# A nanobody for a cupin domain, one mutant at a time

Let's start with a proline. It sits in a loop, between a histidine and a phenylalanine, on our target: a cupin type-2 domain-containing protein from unclassified Nitrospirota.

Here is the target: MDRFPEFIRDTANAVASRYRSEGVHGYVFDGAKGAQAVLFECHAGGVSKEHVHPFDEYFLVIQGEYTLGIEGREITMKAGQEYHIPPGVPHDGRFIPGTRTINVFGGKRAEREG

And here is our starting nanobody: QVQLVESGGGLVQAGGSLRLSCAASGSISSFLAMGWYRQAPGKQRELVAAITSGGIINYADSVKGRFTLSRDNAKNTVYLQMNSLKPEDTAVYYCNVTDDESYWGQGTQVTVSS

That proline is Pro54, numbering sequentially along each chain rather than by an antibody scheme. The binder surrounds it with Ala33, Leu47, Ala50 and Asn58. All structures and outcomes here are a structural model's predictions, plausible but untested. We compare each mutant with the baseline, the best design so far.

## 1. Ala50Gly

We begin in the binder's CDR2, where Ala50Gly is predicted to improve binding. Alanine rests against target Pro54, while glycine only grazes it. Elsewhere, binder Ser29 and Ser30 gain hydrogen bonds to target Arg18 and Glu111, respectively, and binder Leu47 reaches target Gly88. Removing the methyl group may let the whole nanobody settle better. We keep Gly50.

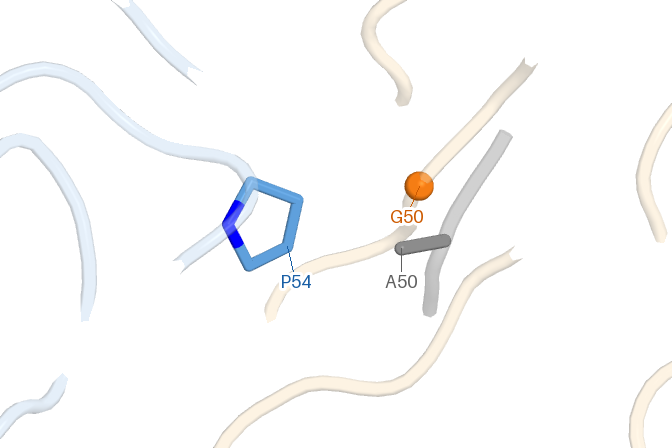
Ala50Gly beside Pro54, with the old side chain in gray, the new in orange and target residues in blue. Here and below, any dashes link polar atoms that lie close in one sampled model; some don't hold up in repeat predictions, and the text doesn't count them.

## 2. Gly50Thr

At the same position, Gly50Thr sends computed binding sharply down. No reliable bound arrangement emerges, so we have no new contacts to read. Threonine's branched side chain probably needs more room than target Pro54 leaves.

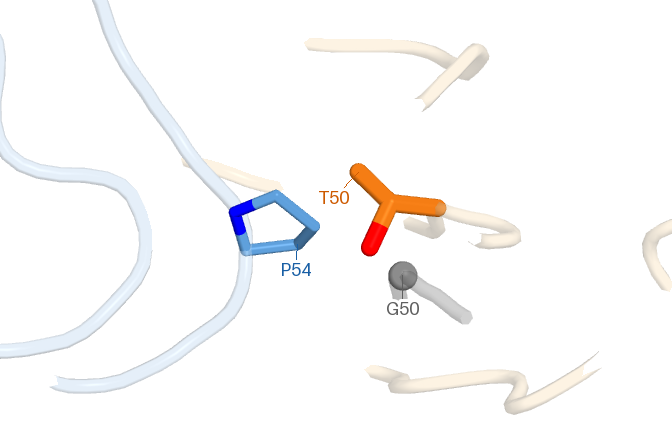
Gly50Thr beside target Pro54.

## 3. Ser102Arg

In CDR3, Ser102Arg is predicted to destabilize the complex severely. Serine lies against target His51 and hydrogen-bonds to the backbone of Val52. With arginine, the binder's placement becomes uncertain. A long, charged side chain may not fit so close to the target's main chain.

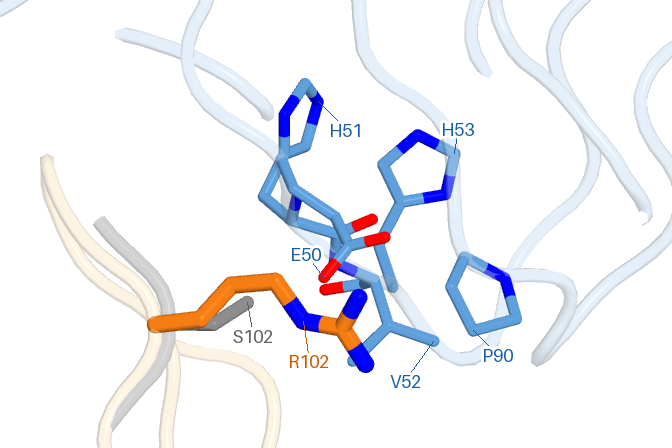
Ser102Arg laid onto the baseline's pose, with target Glu50, His51, Val52, His53 and Pro90.

## 4. Ala33Ser

Ala33Ser, in CDR1, leaves computed binding about the same. Alanine touches target Pro54 and Phe55; the more polar serine keeps only Pro54. The hydrogen bonds from binder Ser29 and Ser30 also disappear, as does binder Thr52's contact with target Gly107, which suggests that these contacts are dispensable. Ala33 stays.

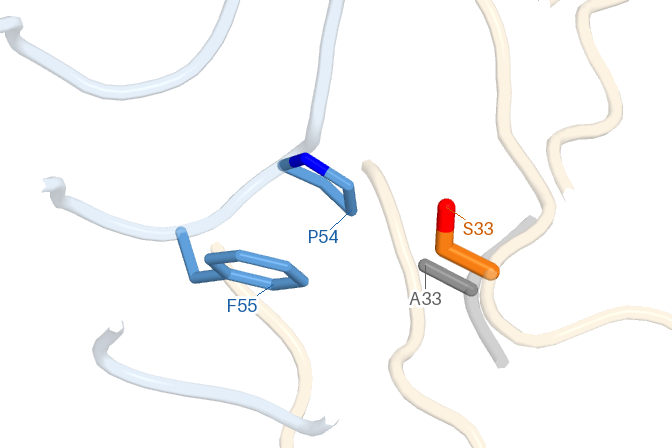
Ala33Ser with target Pro54 and Phe55.

## 5. Leu32Tyr

Next door, Leu32Tyr makes the modelled interaction weaker. Leucine nestles among target Tyr19, Lys108 and Arg109, whereas tyrosine finds no lasting partner, and binder Ser29 and Ser30 lose their hydrogen bonds. Remember that lysine and arginine have long hydrocarbon stems. These may accommodate leucine better than a rigid ring with a polar tip.

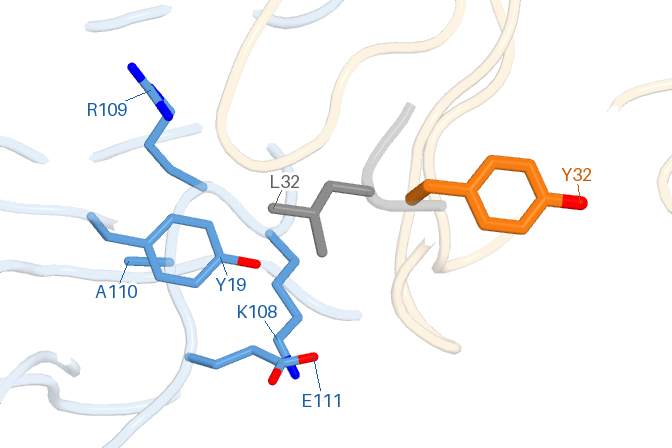
Leu32Tyr with target Tyr19 and Lys108 through Glu111.

## 6. Leu32Ile and Gly54Ala

Pairing Leu32Ile in CDR1 with Gly54Ala in CDR2 is expected to reduce affinity. Isoleucine keeps target Tyr19 and Arg109 but trades Lys108 for Phe55. Alanine, like glycine, merely brushes target Lys33, and now Gly34 too. Binder Ser29 and Thr52 let go of target Arg18 and Gly107. We cannot tell which mutation is responsible.

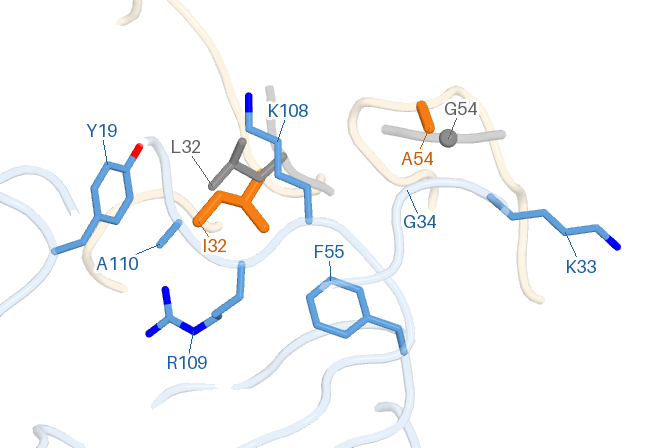
Leu32Ile and Gly54Ala, with target residues including Tyr19, Lys33, Phe55, Lys108 and Arg109.

## 7. Gly54Tyr and Asn58Asp

Within CDR2, Gly54Tyr with Asn58Asp is predicted to impair binding. Tyrosine adds packing against target Lys33 and Gly34. Aspartate, however, loses asparagine's hydrogen bond to the backbone of target Pro54, perhaps because it lacks the amide donor. Binder Ser29 and Thr52 again lose their contacts with target Arg18 and Gly107. Either mutation could carry the cost.

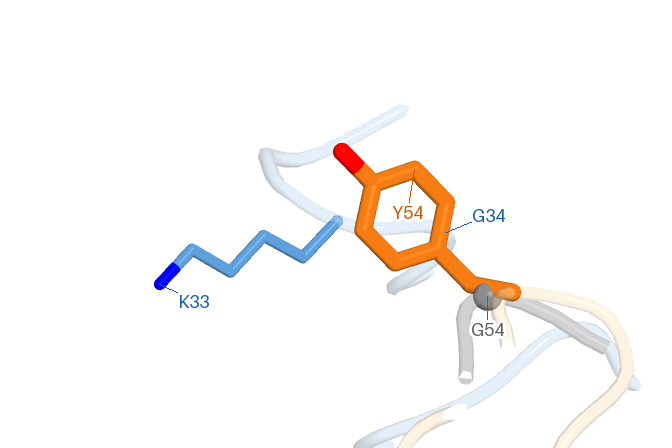
Gly54Tyr with target Lys33 and Gly34.

## 8. Ile51Leu

Computed binding goes down with Ile51Leu, also in CDR2. Both side chains hardly reach target Pro54. Binder Leu32 gains target Ala110, while binder Ser29 and Ser30 lose their hydrogen bonds. Ala33Ser tolerates those same losses, so the contacts don't really explain this result.

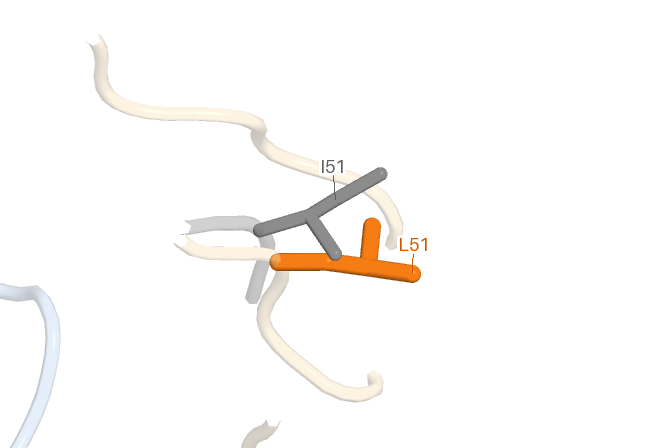
Ile51Leu, with no target residue near enough to draw.

## 9. Thr98Phe

Back in CDR3, Thr98Phe makes the modelled interaction stronger. Threonine's hydrogen bond to the backbone of target Val52 gives way to a ring lying against His51, His53, Phe55 and Arg109. Packing into this largely aromatic patch seems to outweigh the lost bond. Meanwhile, binder Asp100 switches its salt bridge from target Arg18 to Arg109. Phe98 joins Gly50 in the baseline.

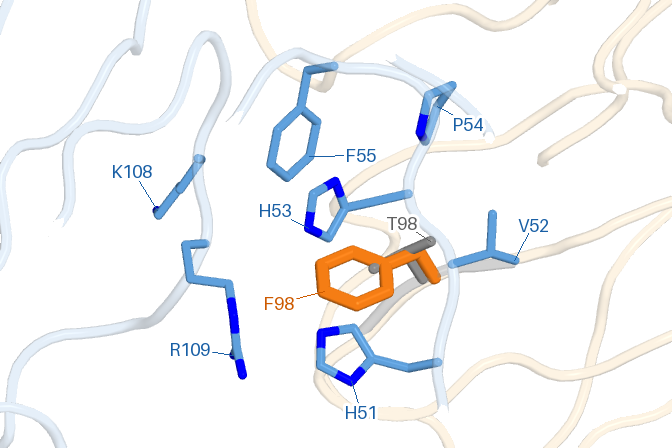
Thr98Phe with target His51 through Phe55, Lys108 and Arg109.

## 10. Asn58Trp

Asn58Trp, in CDR2, has little effect on predicted affinity. The hydrogen bond to target Pro54's backbone goes, and tryptophan leans on target Pro87 instead. Aromatic rings pair well with proline, so this may be an even trade. We stay with Asn58.

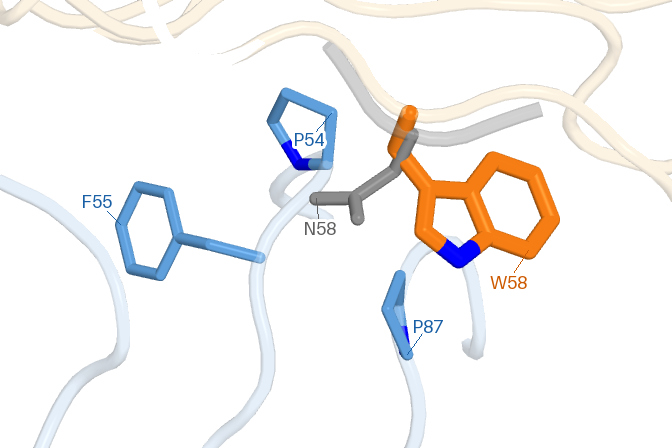
Asn58Trp with target Pro54, Phe55 and Pro87.

## 11. Asn96Trp and Phe98Ser

Together, the CDR3 mutations Asn96Trp and Phe98Ser are expected to reduce affinity greatly. The mutant cannot be placed on the target with confidence. Serine removes the ring that meets the target's aromatic patch, and tryptophan adds bulk where asparagine only skims target Val52. Lost packing, crowding or both could be at work.

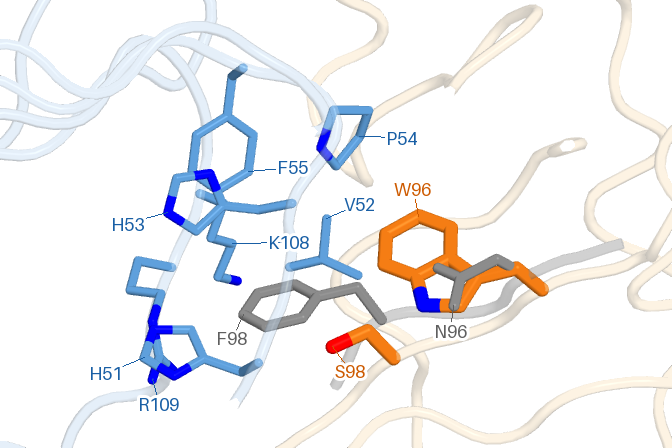
Asn96Trp and Phe98Ser with target His51 through Phe55, Lys108 and Arg109.

## 12. Ser30Leu

With Ser30Leu in CDR1, the modelled interaction holds about steady. A hydrogen bond to target Glu111 becomes a packing contact with the same residue, and binder Ser29 releases target Arg18. Position 30 apparently doesn't need its hydroxyl. The baseline is unchanged.

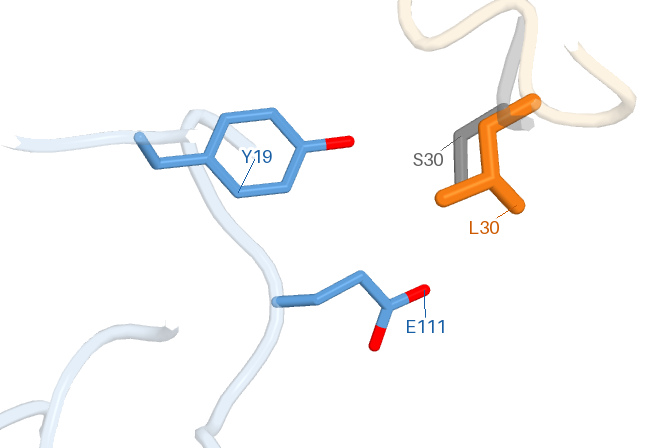
Ser30Leu with target Tyr19 and Glu111.

## 13. Ser29Arg and Gly50Thr

Combining Ser29Arg in CDR1 with Gly50Thr in CDR2 is predicted to impair binding drastically, and leaves no trustworthy arrangement to inspect. Serine hydrogen-bonds to target Arg18, so arginine could bring like charges together. But Gly50Thr is already very costly alone, so we learn little about Arg29.

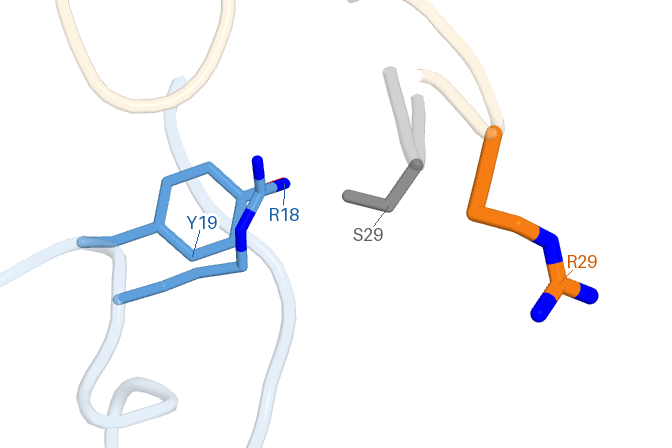
Ser29Arg with target Arg18 and Tyr19.

## 14. Ser53Val

Computed binding hardly moves with Ser53Val in CDR2. Valine sits against target Lys108, which serine scarcely reaches. Binder Asn58 picks up target Pro87, while binder Phe98 loses target His51. The gains and the loss may cancel, and we keep Ser53.

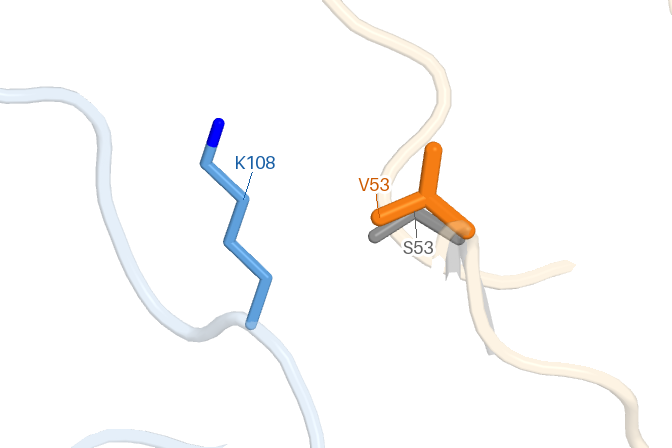
Ser53Val beside target Lys108.

## 15. Ser30Gly and Asp100Tyr

Ser30Gly in CDR1 with Asp100Tyr in CDR3 is expected to enhance affinity. Glycine gives up the hydrogen bond to target Glu111 and just brushes Tyr19. At binder position 100, aspartate touches target Tyr19 and forms a salt bridge with Arg109. Tyrosine instead spreads across target Arg18, Tyr19, Arg20 and Arg109, and hydrogen-bonds to the backbone of Ser21. Binder Phe98 loses its contact with target Arg109.

Arginines stack well against aromatic rings, which makes tyrosine a plausible source of the gain, though no mutant isolates it. We carry both mutations forward.

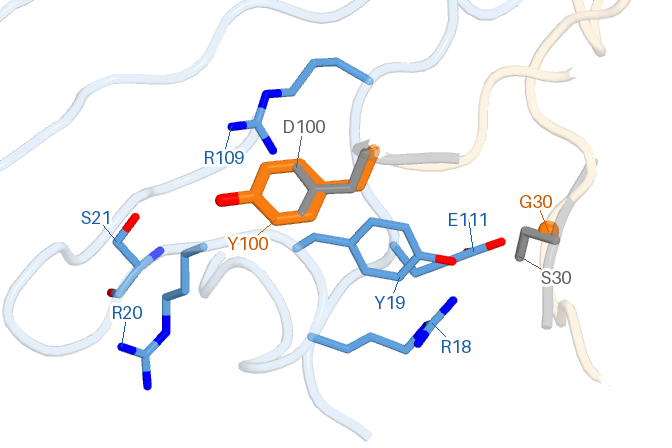
Ser30Gly and Asp100Tyr with target Arg18 through Ser21, Arg109 and Glu111.

## 16. Gly30Leu and Gly50Asp

Gly30Leu in CDR1 with Gly50Asp in CDR2 makes the modelled interaction far weaker. The glycines lightly touch target Tyr19 and Pro54, respectively, and the mutant has no dependable placement. Since leucine at position 30 is tolerated in an earlier baseline, suspicion falls on aspartate, which would put bulk and charge against the proline.

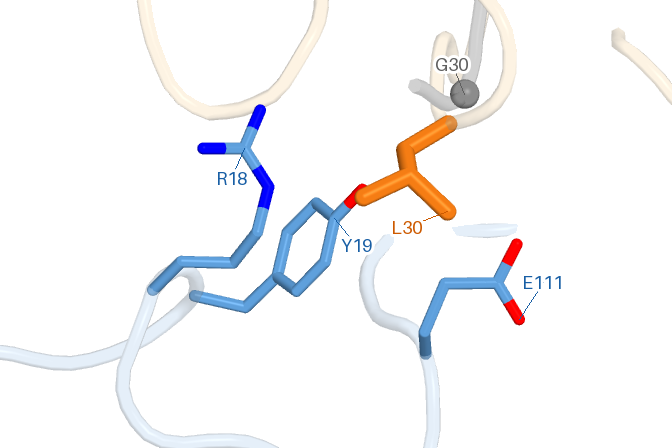
Gly30Leu laid onto the baseline's pose, with target Arg18, Tyr19 and Glu111.

## What this target wants

Our best design overall is mutant 15, which carries Ser30Gly, Ala50Gly, Thr98Phe and Asp100Tyr. It is predicted to bind far better than the starting nanobody, with a confidently modelled interface.

Here is its sequence: QVQLVESGGGLVQAGGSLRLSCAASGSISGFLAMGWYRQAPGKQRELVAGITSGGIINYADSVKGRFTLSRDNAKNTVYLQMNSLKPEDTAVYYCNVFDYESYWGQGTQVTVSS

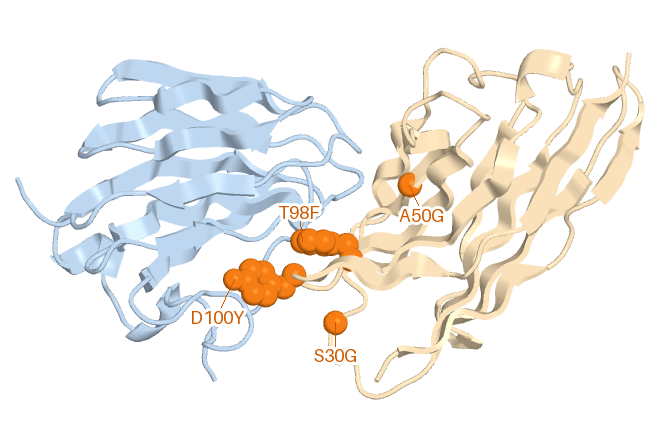
The whole final complex, with the target in pale blue, the binder in pale orange and side chains that differ from the start as orange spheres.

So we return to the proline. The predictions favor glycine at binder position 50, facing target Pro54, with nonpolar Ala33 and Leu47 around it. Binder Asn58 and Ser102 hydrogen-bond to that loop's backbone, although tryptophan serves about equally at 58. Framework Tyr37 and Trp104, never varied here, cover target Val52.

In CDR3, the predictions favor aromatic rings: Phe98 against target His53 and Phe55, and Tyr100, tested only alongside Gly30, against target Tyr19 and the nearby arginines. Binder Asp99, also never varied, supplies a salt bridge to target Arg18. In CDR1, leucine remains the preferred choice at position 32.

What should we avoid? The predictions argue against threonine and probably aspartate at binder position 50, arginine at 102, tyrosine at 32, leucine at 51, and Trp96 paired with Ser98. They favor a binder that leaves the proline room and lays aromatic rings on the surfaces beside it.